# Designing a nanobody against an eL8-family ribosomal protein

The target is a ribosomal protein eL8/eL30/eS12/Gadd45 domain-containing protein from Bacillota.

Target sequence: MAMPHRLQTAKARAVGTRQTMRALEKGIAEVVFVAQDAEERVTRPVLELARRRGIPCVPVATMSELGKHCNINVGAATAAILRSELPRRATASG

Starting nanobody: DVQLVESGGGLVQAGGSLRLSCAASGFTFSDYYMYWGRQAPGKGREWVSGINPDGTPMYYADSVKGRFTISRDNAKNTLYLQMNNLKPEDTALYYCARFKTGPPAGNYWGQGTQVTVSS

Predicted starting complex, target first:
């Protein structure tokens, strides 16, 4: 239920600020995560781009905790869950 | 000095509504991401909702989607949480927070306002 758990089980994710920025630029980020102990200089570009693209941001207490949610043994300043491609077709009543 | 003062909590029956307010002072409110969090008795804190500096909502916990609406009025330096269709599990101390990154880690938060939902 908690949002960081979704990151841990996501099939497609971006880990680290470079990948997260690229996912935002490509329009494939569904939600981004930002570690609160990361330096503002690192996190601000992610937050600004996410805002411009209307992508939700979720704070995570530390880079160590965010790294754990990404299933890596190092910290991460930012990460994202990536939306799966397709479909664009709505099937309202069906 | 930074101050965040929550208000609008109270006792309400399940299915009812409350509107929380957070009055901010001591910083440029319109520059900051703002969040509502809550802490139920005997439980850890959880983020409830977040909002961009420009007033567009950016986050809702799954447990409150469709029932709660975050908003802000930057001219009045005030953050809001409209809570509809309240449930007993929404009982908690609600606090607003100014988002901050950088060492040392942490948010600046208010004292909180109590919301109690009776069945």
């Amino acid at each position: 239920m908690a949002m960081p758990h979704r990151l841990q089980t996501a099939k497609a994710r971006a880990v680290g600020t470079r990948q997260t920025m690229r996912a935002l630029e490509k329009g494939i980020a569904e939600v981004v995560f930002v570690a609160q102990d990361a330096e503002e200089r690192v996190t601000r570009p992610v937050l600004e781009l996410a805002r411009r693209r209307g992508i939700p941001c979720v704070p995570v207490a530390t880079m160590s905790e965010l790294g754990k949610h990404c299933n890596i043994n190092v910290g991460a300043a930012t990460a994202a869950i990536l939306r799966s491609e397709l479909p664009r077709r709505a099937t309202a009543s069906g | 000095d930074v101050q965040l003062v929550e208000s609008g909590g109270g006792l309400v029956q399940a299915g009812g509504s409350l509107r929380l307010s957070c009055a901010a002072s001591g910083f440029t409110f319109s520059d900051y991401y703002m969040y509502w969090g809550r802490q139920a008795p005997g439980k850890g804190r959880e983020w409830v909702s977040g909002i961009n500096p420009d007033g567009t909502p950016m986050y809702y916990a799954d447990s409150v989607k469709g029932r709660f609406t975050i908003s802000r009025d930057n001219a009045k330096n005030t953050l809001y949480l409209q809570m509809n269709n309240l449930k007993p599990e929404d009982t908690a101390l609600y606090y607003c927070a100014r988002f901050k990154t950088g060492p040392p880690a942490g948010n600046y938060w208010g004292q909180g306002t109590q919301v109690t939902v009776s069945s």

All structures and binding outcomes here are computed predictions, not measurements.

## CDR3 and CDR1 near target Gln36 and Pro59

Trial 1 makes P103G in the binder's CDR3 (numbering is sequential along each chain), where the proline only grazes target Asp37 and Glu39. Computed binding goes up, and the mutation is kept. Gly103 brushes target Gln36 and Asp37, while binder Phe99 and Thr101 lose packing against target Leu47 and Gln36, respectively. The contacts do not explain the gain, though removing the proline ring may let the loop settle more easily.

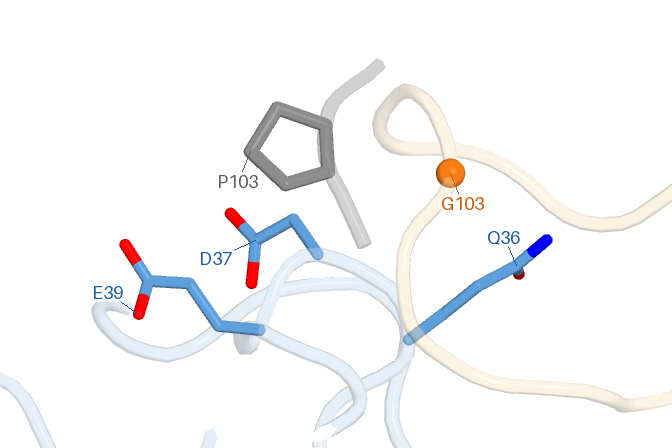
P103G beside target Gln36, Asp37 and Glu39, with the old side chain in gray, the new residue in orange and the target in blue. Here and below, any dashes link polar atoms that lie close in one sampled model; the description keeps to bonds found in a majority of the models.

Trial 2 pairs Y35M in CDR1 with A105N in CDR3. Tyr35 hydrogen-bonds to the backbone of target Cys57 and rests against Pro59 on the same strand; Ala105 skims target Asp37, Ala61 and Thr62. The pair is predicted to stabilize the complex and joins Gly103 in the best design so far. Met35 just reaches Pro59, and Asn105 has no lasting partner. However, binder Trp47 now hydrogen-bonds to target Gln36 and lies against it, and binder Met58 pairs its backbone with Cys57. The benefit may therefore be indirect, and this trial alone cannot assign it to either mutation.

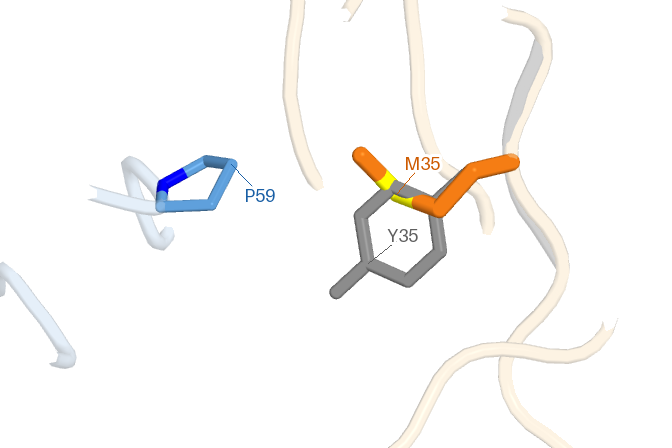
Y35M beside target Pro59, with the old binder laid onto the new pose.

Trial 3 combines M35Y with G103S. Met35 lightly touches target Pro59, and Gly103 by now shares a backbone hydrogen bond with target Gln36. Computed binding drops sharply. Tyr35 recovers its bond to target Cys57, but Ser103 only grazes Gln36, binder Trp47 lets go of Gln36, and binder Asp54 leaves target Arg51. Either mutation could be responsible.

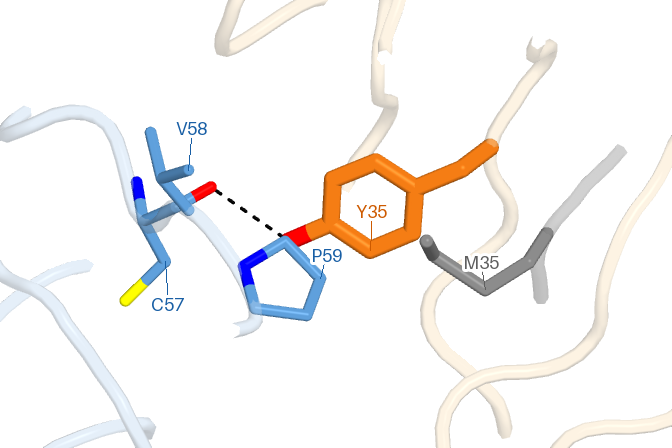
M35Y with target Cys57, Val58 and Pro59.

Trial 4 makes M35Y alone, again replacing the methionine at the edge of target Pro59. This too is expected to be a much weaker binder, so the tyrosine is enough to do the damage. It bonds to target Cys57, while binder Trp47 trades target Gln36 for the Pro59 backbone and binder Asp54 again loses Arg51. The larger ring seems to make its own contacts at the expense of more useful ones elsewhere.

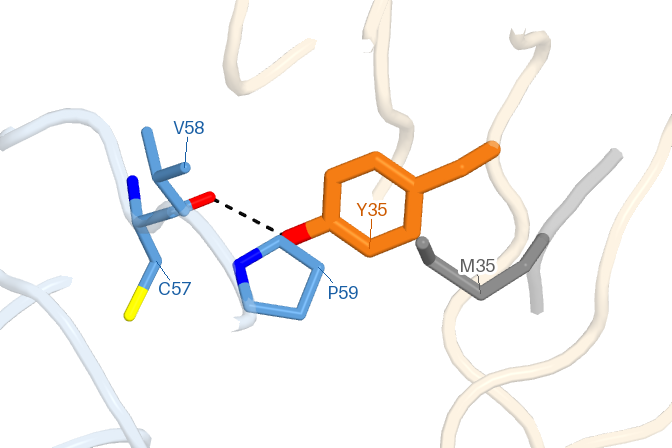
M35Y alongside the target strand at Cys57, Val58 and Pro59.

Trial 5 brings together T56I in CDR2 and G103S. Thr56 brushes target Arg51, and Gly103 holds its backbone bond to target Gln36. The pair is predicted to destabilize the complex strongly. Neither new residue keeps a steady hold on the target. Losing the hydrogen bond may contribute, as may placing a hydrophobic group near the arginine, but the two effects are not separated.

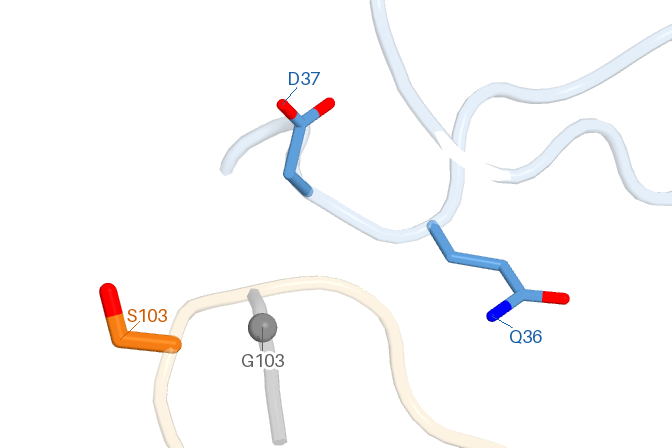
G103S near target Gln36 and Asp37.

## The target helix at Leu47 and Arg51

Trial 6 makes N52W in CDR2, where the asparagine lies against target Arg51. By the score, it is far inferior to the best design so far. Trp52 spreads over target Ala50, Arg51 and Cys57, but the pose shifts. Binder Asp54 loses Arg51, Met58 loses its backbone bond to Cys57, and Lys100 loses its salt bridge to target Glu40. The indole probably needs more room than this arrangement offers.

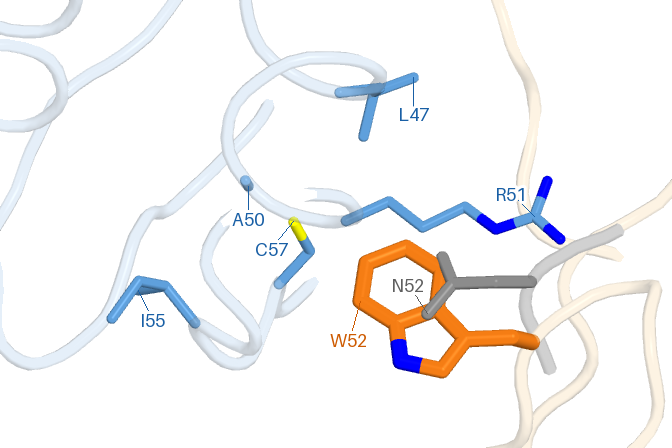
N52W among target Leu47, Ala50, Arg51, Ile55 and Cys57.

Trial 7 couples N52W with N105A, replacing one asparagine that meets target Arg51 and another with no steady partner. Computed binding falls steeply. Trp52 contacts target Ala50 and Arg51, and Ala105 stays unengaged. Binder Tyr33 loses its hydrogen bond to the target Leu47 backbone, and Trp47 parts from target Gln36. Crowding at position 52 is again plausible, although the alanine may share the blame.

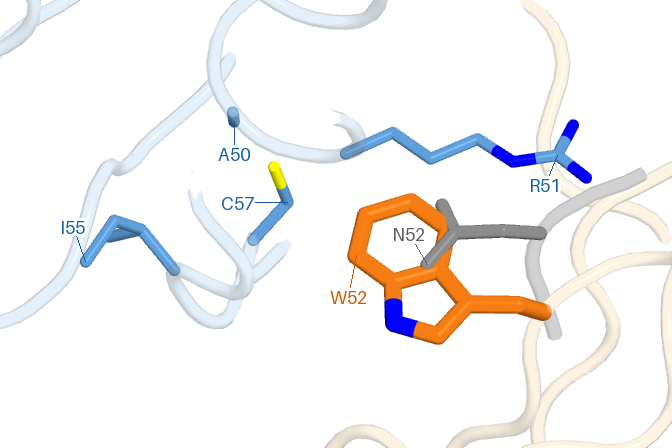
N52W with target Ala50, Arg51, Ile55 and Cys57.

Trial 8 changes the same asparagines, the one against target Arg51 and the unengaged one, through N52Y and N105S. This is expected to hurt, though less severely. Tyr52 meets target Leu47 and Arg51 and bonds to the Leu47 backbone, while Ser105 grazes target Asp37. Binder Tyr33 loses its own bond to Leu47, and Trp47 again releases Gln36. The new ring appears to displace existing interactions as it adds its own.

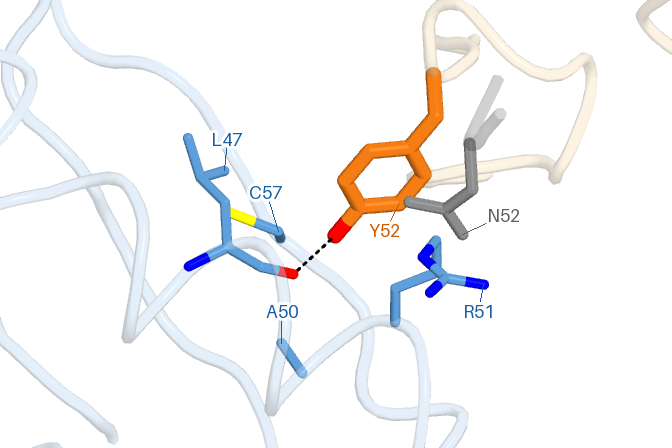
N52Y facing target Leu47, Ala50, Arg51 and Cys57.

Trial 9 combines Y33V in CDR1 with G103S. Tyr33 leans on target Leu47 and hydrogen-bonds to the backbones of Leu47 and Glu48; Gly103 bonds to the target Gln36 backbone. The variant is expected to be a stronger binder, so the best design so far now carries Val33, Met35, Ser103 and Asn105. Val33 has no persistent target contact and Ser103 merely skims Asp37, so the contacts do not explain the gain. Because Ser103 also appears in two losing variants, I suspect that removing bulk beside the helix helps, but no trial isolates Y33V.

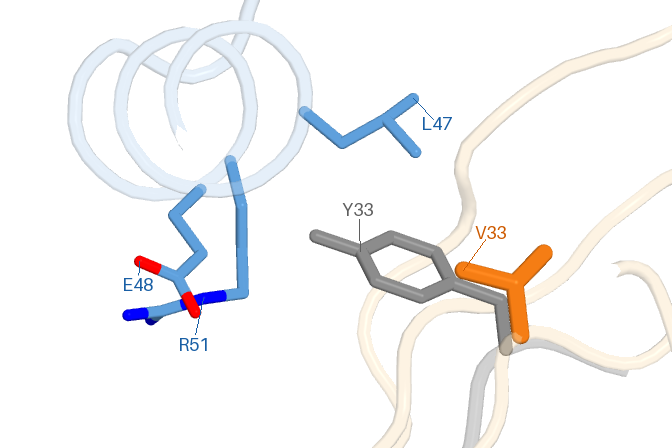
Y33V next to target Leu47, Glu48 and Arg51.

## The target strand at Cys57 and the loop at Gln36

Trial 10 makes Y59F in CDR2 and N107Y in CDR3. Tyr59 lies along target Cys57, Val58 and Pro59, while Asn107 hydrogen-bonds to target Gln36. Together they are predicted to destabilize the complex greatly. Phe59 keeps the strand contacts and adds target Pro56, but Tyr107 touches Gln36 without a hydrogen bond, and binder Asp54 loses Arg51. A reasonable reading is that extra packing cannot replace the polar contact, although the missing hydroxyl at position 59 could matter too.

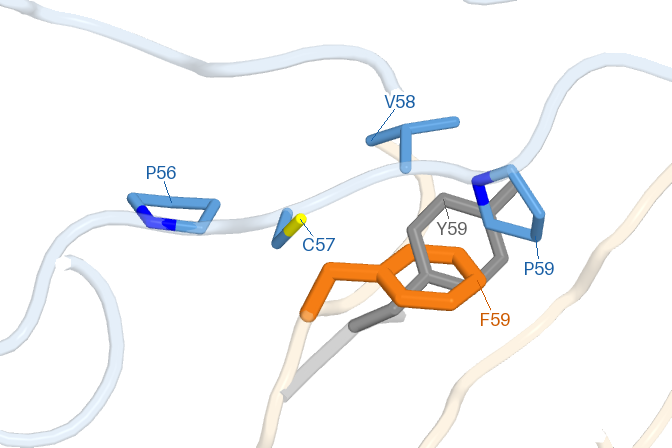
Y59F along target Pro56, Cys57, Val58 and Pro59.

Trial 11 introduces M58Y in CDR2 and G102K in CDR3. Met58 sits against target Cys57 and pairs with its backbone; Gly102 makes backbone hydrogen bonds with target Gln36 and Ala38. The variant is far inferior by the score, and the model cannot place it reliably. Backbone pairing requires a close approach, which either larger side chain might obstruct.

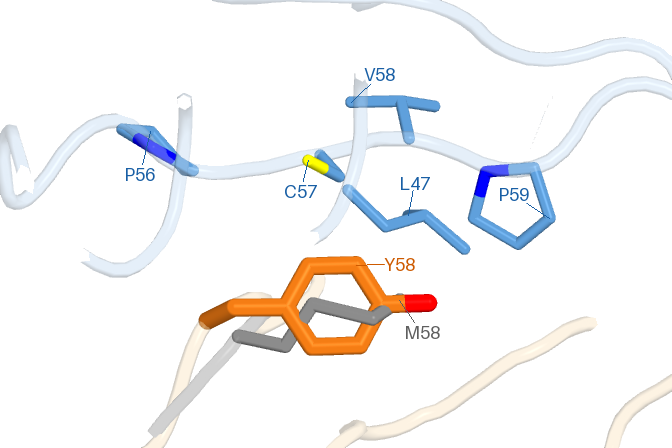
M58Y laid onto the earlier design's pose, with target Leu47 and Pro56 through Pro59.

Trial 12 makes F99W and T101H in CDR3. Phe99 contacts target Gln36 and Pro59. Thr101 nestles against target Gln36 and Thr43, hydrogen-bonding to Thr43 and the Ala38 backbone. Computed binding goes down by a wide margin. Trp99 adds target Val34, while His101 keeps the Thr43 bond, gives up Ala38 and Gln36, and moves against Glu40. Binder Lys100 loses its salt bridge to that glutamate, and Asp54 loses Arg51. The larger pair probably disrupts a closely fitted polar network.

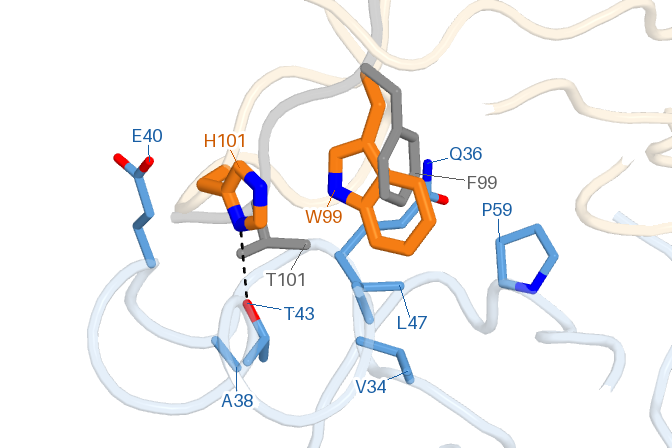
T101H and F99W with target residues including Val34, Gln36, Ala38, Glu40, Thr43 and Pro59.

Trial 13 pairs M58D with N105P. Met58 is the backbone partner of target Cys57, and Asn105 now lightly touches target Gln36. The combination is expected to hurt badly, and no dependable pose emerges from which to read contacts. A carboxylate may be unwelcome beside this largely nonpolar strand, or the proline may distort CDR3.

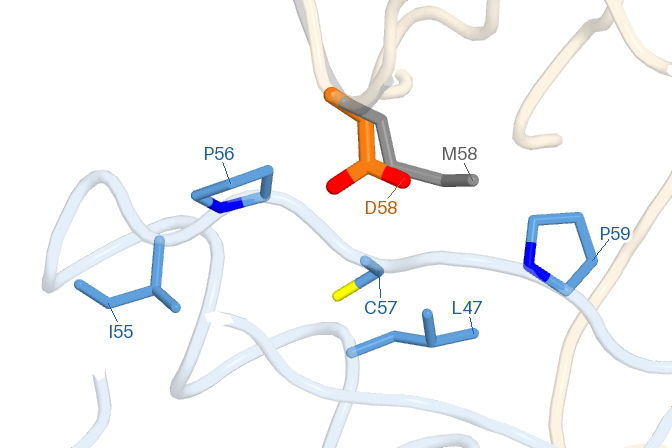
M58D laid onto the earlier design's pose, near target Leu47, Ile55, Pro56, Cys57 and Pro59.

## CDR2 position 52 and the CDR3 loop

Trial 14 makes N52W alone, replacing the asparagine against target Arg51 now that binder position 33 is valine. Once more the prediction is a much weaker binder. Trp52 reaches target Leu47, Arg51 and Cys57, but binder Asp54 comes off Arg51 and binder Tyr59 comes off target Pro59. Shrinking residue 33 apparently does not make enough room for an indole.

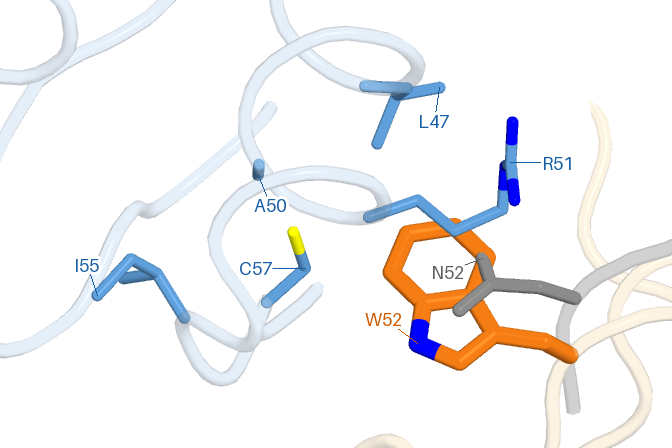
N52W surrounded by target Leu47, Ala50, Arg51, Ile55 and Cys57.

Trial 15 combines K100G with G102E. Lys100 forms the salt bridge to target Glu40, and Gly102 bonds to the backbones of target Gln36 and Ala38. Computed binding plunges, and the binder's placement becomes uncertain. Removing a positive charge and adding a negative one is likely unfavorable beside target Asp37, Glu39 and Glu40. Since the Lys102 variant also fares poorly, position 102 may simply lack room for a long side chain, though neither substitution is tested alone.

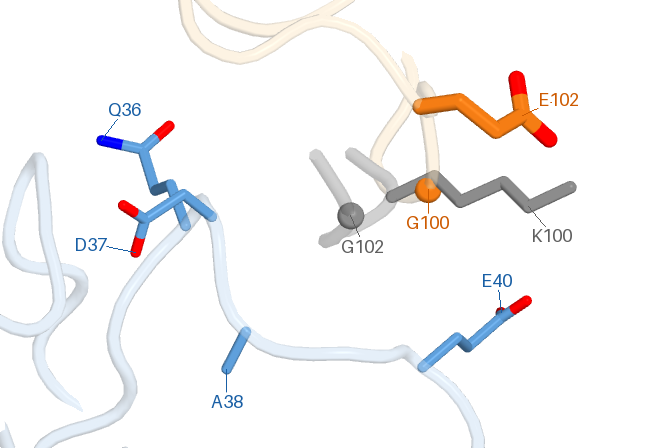
G102E and K100G laid onto the earlier design's pose, with target Gln36, Asp37, Ala38 and Glu40.

Trial 16 joins N52W to G106P. Asn52 rests on target Arg51, whereas Gly106 in CDR3 has no consistent target contact. The pair is predicted to destabilize the complex severely and gives no trustworthy pose. The tryptophan already does great harm by itself, so the effect of the proline cannot be judged.

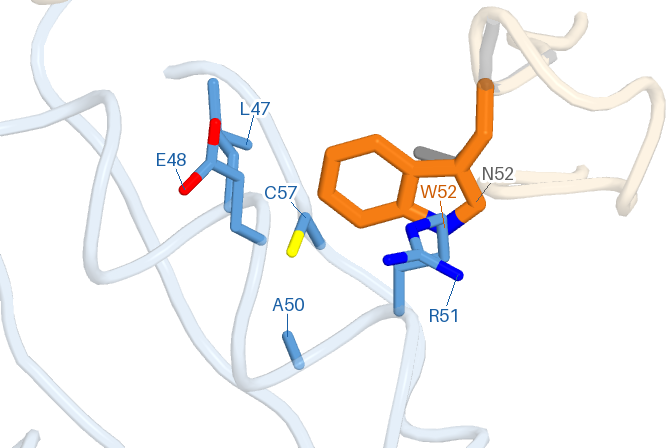
N52W laid onto the earlier design's pose, beside target Leu47, Glu48, Ala50, Arg51 and Cys57.

Trial 17 makes N105A alone, trimming a residue that only brushes target Gln36. The result is far inferior by the score, and the asparagine stays. Ala105 makes no steady contact, and binder Tyr59 loses its packing against target Cys57. These small changes hardly explain so large a drop; Asn105 may help to shape CDR3.

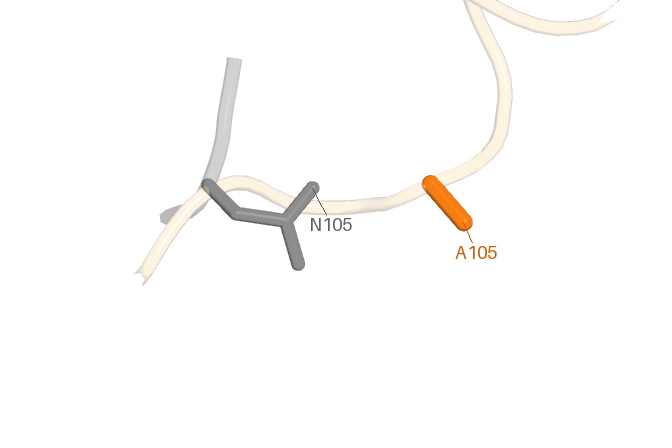
N105A with the old binder laid onto the new pose and no target residue close enough to draw.

## The whole interface

The overall best design comes from trial 9 and differs from the start by Y33V, Y35M, P103S and A105N. It is expected to be a much stronger binder than the starting nanobody, and its interface is modelled with confidence.

Final sequence: DVQLVESGGGLVQAGGSLRLSCAASGFTFSDYVMMWGRQAPGKGREWVSGINPDGTPMYYADSVKGRFTISRDNAKNTLYLQMNNLKPEDTALYYCARFKTGSPNGNYWGQGTQVTVSS

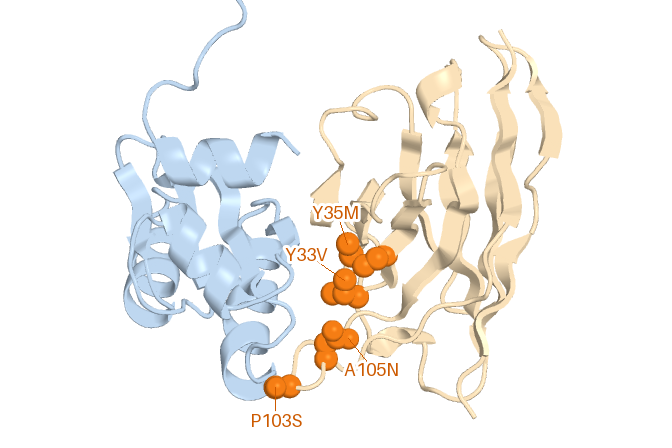
The final complex, with the target in pale blue, the binder in pale orange and the side chains that differ from the start as orange spheres.

The predictions favor a binder that pairs its backbone with two stretches of the target. Along the strand, binder Met58 bonds to target Cys57, while Met35, Trp47, Tyr59 and Phe99 gather nonpolar surface around target Pro59. At the loop, binder Gly102 bonds to target Gln36 and Ala38, supported by small polar side chains: Thr101 for target Ala38 and Thr43, and Asn107 for Gln36. Complementary charges complete the site, with binder Lys100 meeting target Glu40 and binder Asp54 meeting target Arg51.

Around these contacts, the predictions prefer methionine to tyrosine at binder position 35, compact asparagine to an aromatic ring at 52, and asparagine to alanine at 105. Valine at 33 is favored in combination with serine at 103. Paired mutations also caution, less conclusively, against enlarging residues 99, 101, 102 and 107, replacing Met58 with tyrosine or aspartate, or making CDR3 more acidic. Above all, the predictions disfavor bulky side chains that gain local contacts while costing the binder its hydrogen bonds and salt bridges elsewhere.